# Mutating an antibody Fv against a Nonomuraea cellulose binding domain-containing protein

The target is a cellulose binding domain-containing protein from Nonomuraea.

Target sequence: MTRRRTSRLARVTAALAGAIVLIATYASPAQATIIACEWEKVSSWTNGFQIKVTLINDPIPVDGWTATWTWDDGTKVTSAWDAIVTQPGQSVSAGNQSYNGYIPSSGRVSFGFLATGVSDGHGGGLRVNGGPLLPC

Starting Fv, numbered sequentially along each chain: VH: QITLKESGPTLVKPTQTLTLTCTFSGFSLSTSGMNGSWIRQPPGKALEWLASILSVDIKYYNPSLKSRLTVTKDTSKNQVVLTMTNMDPVDTATYYCARNYVGYFDYWGQGTLVTVSS VL: DIQMTQSPSSLSTSVGDRVTITCRASQDVKELLAWYQQKPGKAPKLLIYDATSLQSGVASRFSGSGSGTDFTFTISSLQPEDVATYFCQQRRSKPYTFGQGTKLEIK

The two are predicted to dock like this:
């Protein structure tokens, strides 16, 4: 009884790399972009505020998103929902949760957070997946 | 290969409604993720953004003119349409359509001069 | 509304010279600024986006710099075909607004 039969199964698993060919040949980064975003201050109070961000996608679905921006000031994100948020220094990264990483064609996704500070601004435009600066 | 062309009247009387059509060639509004916009330029003056319509049918208007503007699209004809009510001689300008890429205008039509005069 | 002010309003210089045009925003626009060229009788053409990024197909003699409220557009060596009016435009907030333009001529 030889283990060479498992090497034929490994060849079959290597042949399943054909899905990689489909992904590589049909990817079009110029068409799969967030075309707009909305930055809404939902409420504010002494030393804090709440923001809702909406990302608007067209024409190609996005599978997995990361929004990035930089604060101008000492603003700190203190809690977030519908995104996983980290903030080393003044740089913010907001990545999708497991349940909202897919944005269909003509679809949108929102996330929210609380922050400390009196500033109502964001650090500038925000990028999604290393794309162009969005004007929100 | 990508072209935009404005069409509509070149002379409009005061109080009348202007309707301009932008026809896109070389790409599809429905499948490209690209947005249409209208910008005007009075003779010898700065460009003024009027309106944008996104591929997802979201519309933005210059607040100073919002009560007078309507932007629509017809994806079957690959067209964006601007309607501007209550025209006045100060609205005399060259009207451009442009493709909007996240607030930049990367392709422009030739423009059409619209004169508002009695 | 964010006002965009360009300087100078007009400029006449020689082929081969370095040209510098400035644009000032009345409010912080971050890097959300573009530069356009408009040749006489033609529609505007996008040259620079996001303050410093050169649009595809645009000659490398054109460049942009700055952020916030103060921006500079540069032609490193003026060519005869660069006779045009140049505009900055902010997209930080709606309405999107343009500078009044700088008319560039050759002596």
């Amino acid at each position: 009884m030889t283990r060479r039969r498992t090497s034929r199964l490994a060849r079959v698993t290597a042949a399943l790399a054909g899905a990689i060919v489909l992904i590589a040949t049909y990817a079009s980064p110029a068409q799969a972009t967030i075309i707009a975003c909305e930055w809404e201050k939902v409420s504010s109070w002494t030393n804090g505020f709440q923001i809702k961000v909406t990302l608007i996608n067209d024409p190609i679905p996005v599978d997995g998103w990361t929004a990035t921006w930089t604060w101008d000031d000492g603003t700190k994100v203190t809690s977030a929902w519908d995104a996983i948020v980290t903030q080393p220094g003044q740089s913010v990264s907001a990545g999708n949760q497991s349940y909202n990483g897919y944005i269909p064609s003509s679809g949108r996704v929102s996330f929210g957070f609380l922050a400390t500070g009196v500033s109502d601004g964001h650090g500038g435009g925000l990028r999604v997946n290393g794309g162009p600066l969005l004007p929100c | 290969q990508i072209t935009l062309k404005e069409s509509g009247p070149t002379l409009v009387k005061p109080t009348q409604t202007l309707t301009l059509t932008c026809t896109f060639s070389g790409f599809s509004l429905s499948t490209s993720g690209m947005n249409g916009s209208w910008i005007r330029q009075p003779p010898g003056k700065a460009l003024e953004w009027l309106a944008s319509i996104l591929s997802v049918d979201i519309k933005y208007y210059n607040p100073s003119l919002k009560s007078r503007l309507t932007v629509t699209k017809d994806t079957s004809k690959n067209q964006v349409v601007l309607t501007m009510t209550n025209m006045d001689p100060v609205d005399t300008a060259t009207y451009y359509c442009a493709r909007n890429y996240v607030g930049y205008f990367d392709y422009w039509g030739q423009g059409t001069l619209v004169t508002v005069s009695s | 509304d964010i006002q965009m002010t360009q300087s100078p309003s007009s400029l006449s210089t020689s082929v081969g010279d370095r040209v510098t045009i400035t644009c000032r925003a009345s409010q912080d626009v971050k890097e959300l600024l573009a530069w356009y060229q408009q040749k006489p009788g033609k529609a505007p053409k996008l040259l620079i986006y996001d303050a410093t990024s050169l649009q595809s197909g645009v000659a490398s003699r054109f460049s942009g710099s700055g952020s916030g409220t103060d921006f500079t557009f540069t032609i490193s060596s003026l060519q005869p075909e660069d006779v045009a009016t140049y505009f900055c435009q902010q997209r930080r907030s709606k309405p999107y607004t343009f500078g009044q333009g700088t008319k560039l001529e050759i002596k």

All structures here, and all calls on whether a mutation strengthens, weakens or preserves binding, are computed rather than measured.

## Round 1: heavy Leu29Ser + Ser32Gly

We begin in CDR-H1, where heavy Leu29 has no stable contact with the target and heavy Ser32 grazes target Pro59. Predicted binding is enhanced by the pair, and this design becomes the parent.

Heavy Ser29 now brushes target Ile60, while heavy Gly32 still grazes Pro59. The pose shifts, taking target Asp72 away from both its salt bridge with light Lys30 and the like charge of light Asp28. With so little new contact, the gain may come from how the loop settles, though neither mutation can be credited alone.

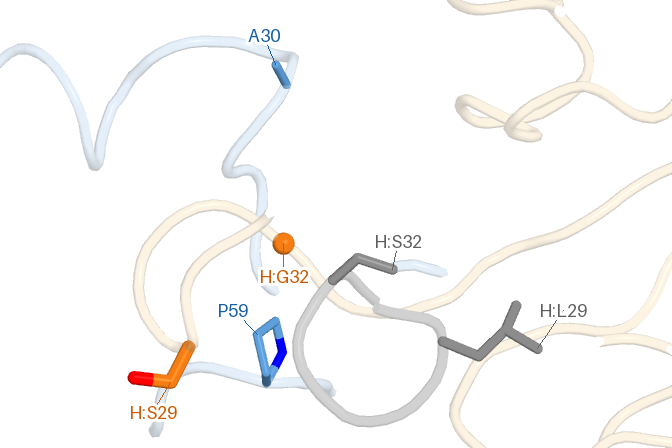
Heavy Leu29Ser + Ser32Gly near target Ala30 and Pro59, with old side chains gray, new ones orange and target residues blue. Here and below, any dashes link polar atoms that lie close in one sampled model; some don't hold up in repeat predictions, and the text doesn't count them.

## Round 2: heavy Tyr60Ser

Heavy Tyr60, in CDR-H2, just reaches target Ala36. The computed call on serine is neutral, and the parent stays.

Serine gives up that marginal contact, which suggests the ring contributes little.

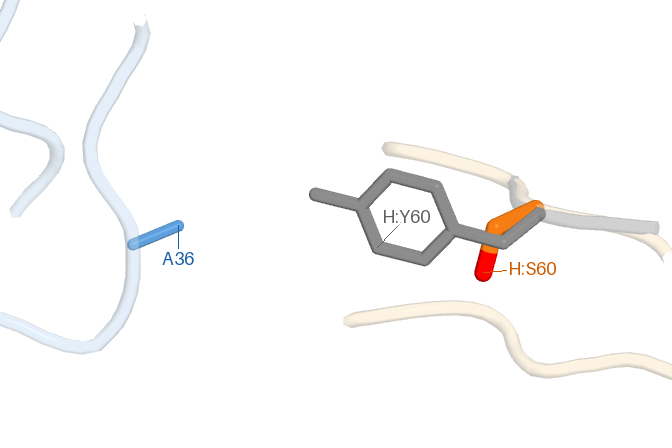
Heavy Tyr60Ser beside target Ala36.

## Round 3: heavy Leu54Met + Arg99Tyr

Heavy Leu54, in CDR-H2, rests against target Ile35, while heavy Arg99, in CDR-H3, makes no lasting contact. With both mutations included, the binder is expected to underperform the parent, so they are dropped.

Methionine still lies against Ile35 and the tyrosine finds no partner, but the pose moves. The contacts do not explain the loss or assign it to either mutation.

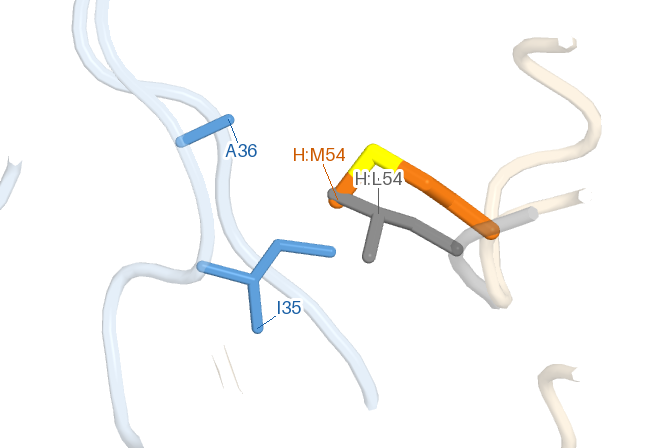
Heavy Leu54Met with target Ile35 and Ala36.

## Round 4: heavy Tyr104Arg

Heavy Tyr104, in CDR-H3, has no consistent contact with the target. The bottom line on arginine is improved predicted binding, and it joins the parent.

Arginine only skims target Pro132, but the pose shifts. Heavy Tyr101 now packs against that proline and hydrogen bonds to the backbone of target Ile34. Heavy Val102 trades target Pro132 and Leu134 for Pro135, and heavy Val56 loses target Ile56. The benefit is probably indirect, through a reseated CDR-H3.

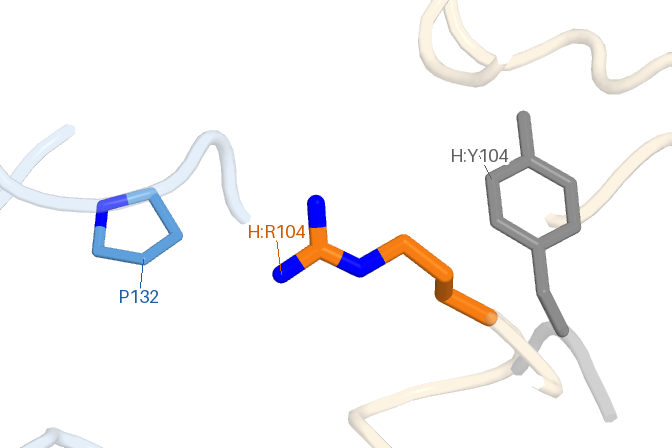
Heavy Tyr104Arg near target Pro132.

## Round 5: heavy Ser30Gly

Heavy Ser30, in CDR-H1, lightly contacts target Gln31. According to the structural model, glycine leaves binding about the same, and the parent keeps serine.

The contact disappears with the side chain and was apparently worth little.

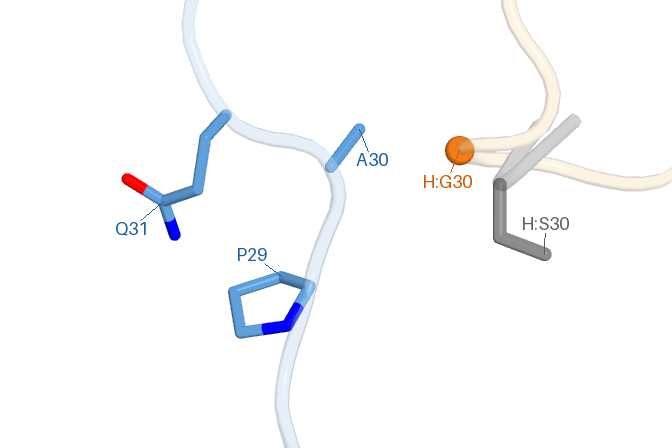
Heavy Ser30Gly alongside target Pro29, Ala30 and Gln31.

## Round 6: light Pro95Thr

Here we examine threonine in place of light Pro95, a CDR-L3 residue with no stable target contact. Modelled binding is enhanced, and the mutation is carried forward.

Threonine does not engage the target either. Elsewhere, heavy Val56 regains target Ile56, heavy Val102 returns from target Pro135 to Leu134, and heavy Tyr101 loses its backbone hydrogen bond. Light Asp28, close to target Asp72 again in the parent's model, moves away. Removing proline's backbone constraint may let the loops settle with better packing and less repulsion.

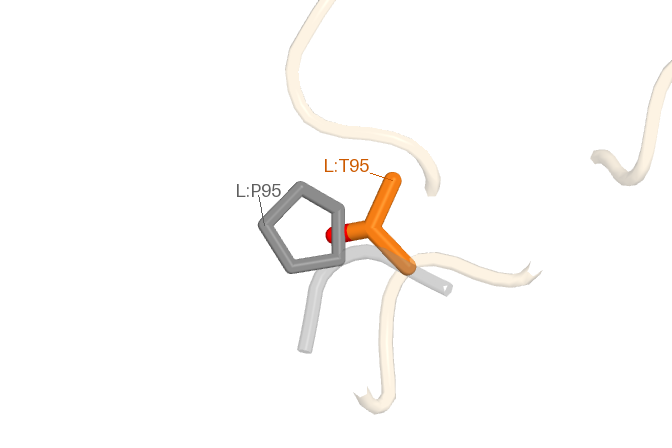
Light Pro95Thr, with no target residue near enough to draw.

## Round 7: heavy Ile58Gln

Heavy Ile58, in CDR-H2, sits against target Ile56. Evaluated for its effect on predicted binding, glutamine is strongly unfavorable, and the parent stands.

Glutamine still meets Ile56 and adds a hydrogen bond to target Arg108, while light Lys94 gains one to the backbone of target Cys37. Heavy Val102 replaces heavy Val56 on target Ile35, and light Leu32 loses target Gly124. The new hydrogen bonds probably cannot repay the cost of putting an amide into a hydrophobic patch.

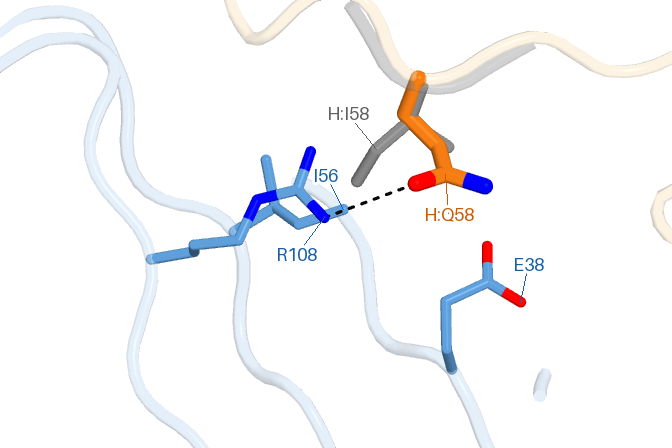
Heavy Ile58Gln with target Glu38, Ile56 and Arg108, the old binder superposed on the new pose.

## Round 8: heavy Ser29Phe + Asn35Tyr

In CDR-H1, heavy Ser29 brushes target Ala30 and Gln31, and heavy Asn35 grazes target Ile35. As long as it carries both aromatics, the binder is predicted to trail the parent, so neither is kept.

The tyrosine packs against Ile35, but the phenylalanine loses touch with the target, and light Asp28 again approaches target Asp72. Either ring could be unsettling the loop enough to outweigh the added packing.

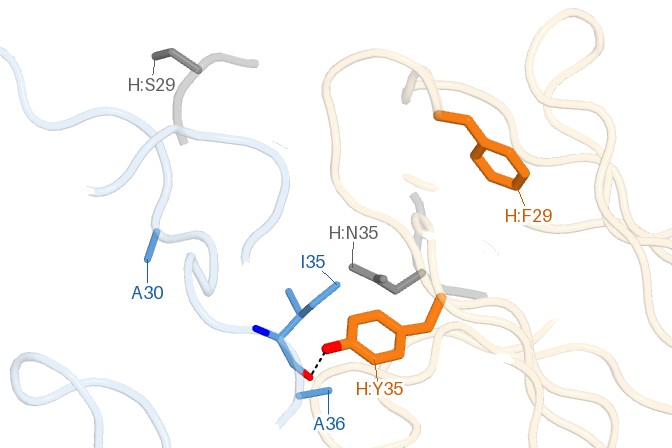
Heavy Ser29Phe + Asn35Tyr with target Ala30, Ile35 and Ala36.

## Round 9: heavy Ser30Phe + light Arg92Tyr

Heavy Ser30 skims the target from Ser28 to Gln31, and light Arg92, in CDR-L3, just reaches target Pro135. The upshot for this pair is poorer computed binding, leaving the parent unchanged.

Phenylalanine keeps none of serine's contacts. The tyrosine lands on target Gly124 as light Leu32 leaves it, so it may merely displace an existing contact. Either mutation could be responsible.

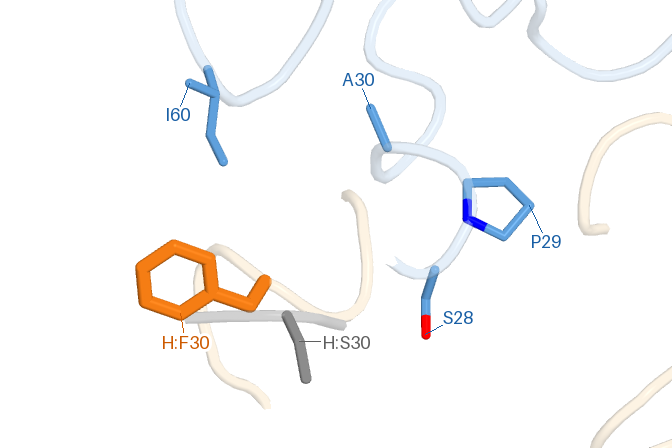
Heavy Ser30Phe near target Ser28, Pro29, Ala30 and Ile60.

## Round 10: heavy Tyr101Leu

Heavy Tyr101, in CDR-H3, lies against target Pro132. In the model, leucine decreases binding sharply, and tyrosine stays.

Leucine makes no lasting contact, and light Arg92 takes over target Gly124 from light Lys30. Aromatic faces pair well with proline rings, and a shorter, branched side chain probably cannot reproduce that fit.

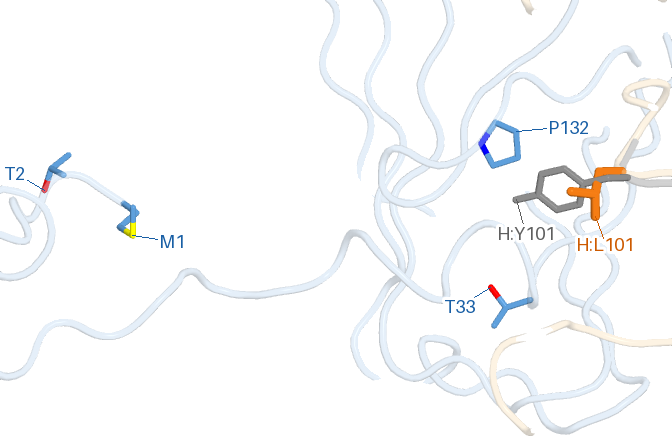
Heavy Tyr101Leu with target Met1, Thr2, Thr33 and Pro132.

## Round 11: heavy Leu54Met

Here heavy Leu54Met is examined alone, in a parent whose leucine only grazes target Ile35 and Ala36. Predicted binding is greatly diminished, and the mutation is set aside.

Methionine packs against Ile35, and light Glu31 gains a salt bridge to target Arg127, so the contacts offer no explanation. The result does suggest that methionine contributed to the loss in round 3.

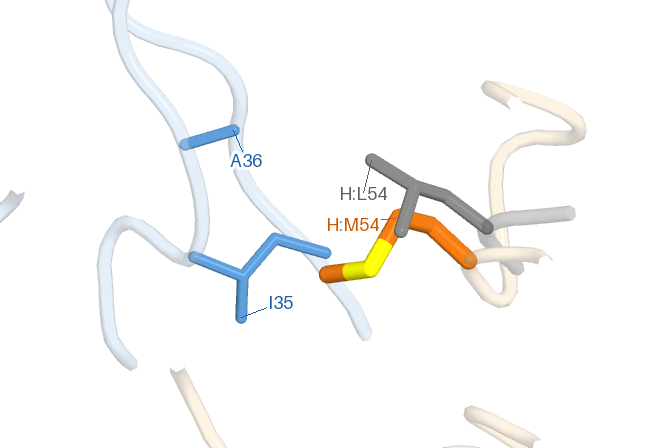
Heavy Leu54Met beside target Ile35 and Ala36.

## Round 12: heavy Gly33Glu

Heavy Gly33, in CDR-H1, makes glancing contact with target Pro59. The computed verdict on glutamate is strongly unfavorable, and glycine remains.

Glutamate still only brushes Pro59, and light Leu32 loses target Gly124. The likely trouble is a charge without a partner, or a loop conformation that needs glycine.

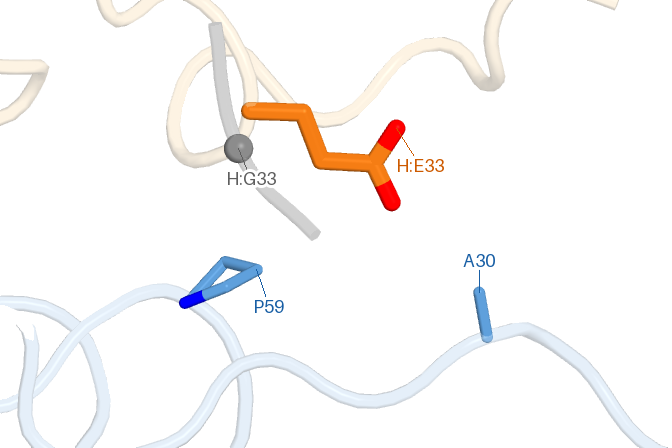
Heavy Gly33Glu near target Ala30 and Pro59.

## Round 13: light Glu31Asp + Asp50Glu

Light Glu31, in CDR-L1, rests on target Leu133, which light Asp50 grazes from CDR-L2. With the two acids exchanged, the binder is expected to fall far below the parent, which is retained.

Both positions lose Leu133, and light Asp31 only brushes target Arg127. Light Lys30 loses its salt bridge to target Asp72, and both it and light Leu32 leave target Gly124. Charge is conserved, which points to side-chain length at one or both sites.

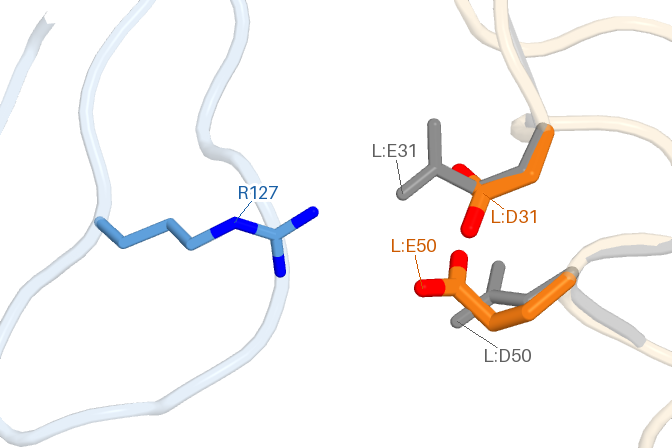
Light Glu31Asp + Asp50Glu with target Arg127, the old binder overlaid on the new pose.

## Round 14: light Asp50Trp

Light Asp50 has only its slight contact with target Leu133. The bottom line on tryptophan is much poorer predicted binding, and aspartate stays.

The complex cannot be modelled reliably, so there are no new contacts to interpret. The indole may simply be too bulky here.

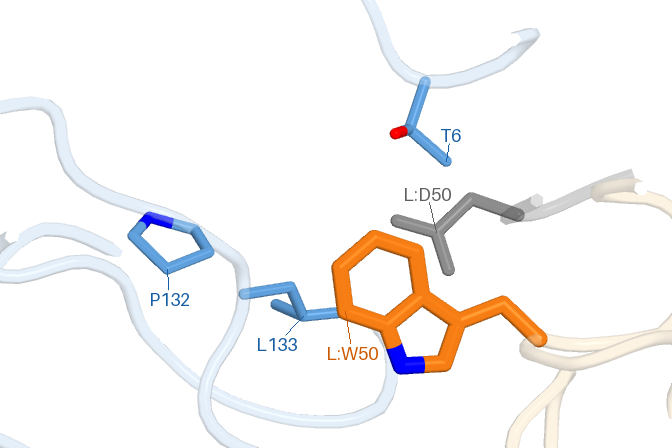
Light Asp50Trp with target Thr6, Pro132 and Leu133.

## Round 15: light Glu31Asp

Light Glu31, which lies against target Leu133, is now shortened on its own. According to the model, this greatly decreases binding, and the parent is kept.

Aspartate again gives up Leu133 for a faint contact with target Arg127. Light Lys30 loses target Gly123, and light Leu32 loses target Gly124. Glutamate's extra methylene probably supplies the reach and nonpolar surface needed to meet the leucine. This mutation could account for round 13, leaving the effect of light Asp50Glu unresolved.

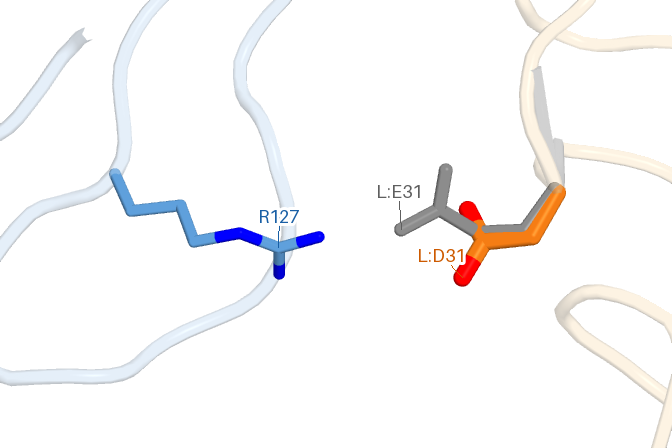
Light Glu31Asp near target Arg127, with the old binder superposed on the new pose.

## Heavy Leu29Ser + Ser32Gly + Tyr104Arg + light Pro95Thr

The best design overall is the parent from round 6. It is predicted to bind far better than the starting Fv, and its interface is modelled with confidence.

Final sequence: VH: QITLKESGPTLVKPTQTLTLTCTFSGFSSSTGGMNGSWIRQPPGKALEWLASILSVDIKYYNPSLKSRLTVTKDTSKNQVVLTMTNMDPVDTATYYCARNYVGRFDYWGQGTLVTVSS VL: DIQMTQSPSSLSTSVGDRVTITCRASQDVKELLAWYQQKPGKAPKLLIYDATSLQSGVASRFSGSGSGTDFTFTISSLQPEDVATYFCQQRRSKTYTFGQGTKLEIK

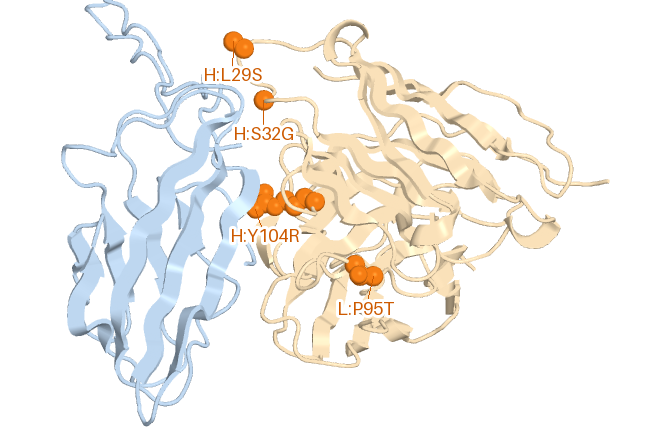
The whole final complex, with the target pale blue, the binder pale orange and the mutated side chains as orange spheres.

## What this target wants

The predictions favor a binder that covers two largely nonpolar patches. At the first, CDR-H2 supplies branched hydrophobic side chains: heavy Val56 against target Ile35, Ile56, Asp58 and Ser106, and heavy Ile58 against target Ile56. Beside them, the small, polar heavy Ser55 hydrogen bonds to target Asp58.

The second runs from target Pro132 to Pro135. Here the models favor an aromatic heavy Tyr101 on Pro132, aliphatic heavy Val102 on Leu134, the full length of light Glu31 on Leu133, and hydrophobic light Leu32 across Leu133, Pro135 and nearby Gly124. Light Arg91 hydrogen bonds to the backbone of target Leu133. The long, positive light Lys30 lies over target Gly123 and Gly124 and, in the final model, again pairs with target Asp72.

The predicted gains come from positions with little or no direct contact, probably by adjusting how the loops sit. The predictions argue against a polar residue at heavy 58, losing the ring at heavy 101, shortening light 31, methionine at heavy 54, glutamate at heavy 33 and tryptophan at light 50. Aromatics in CDR-H1 also fare poorly, though they appear only in paired mutations. An added contact or hydrogen bond is not enough reason to disturb the existing packing.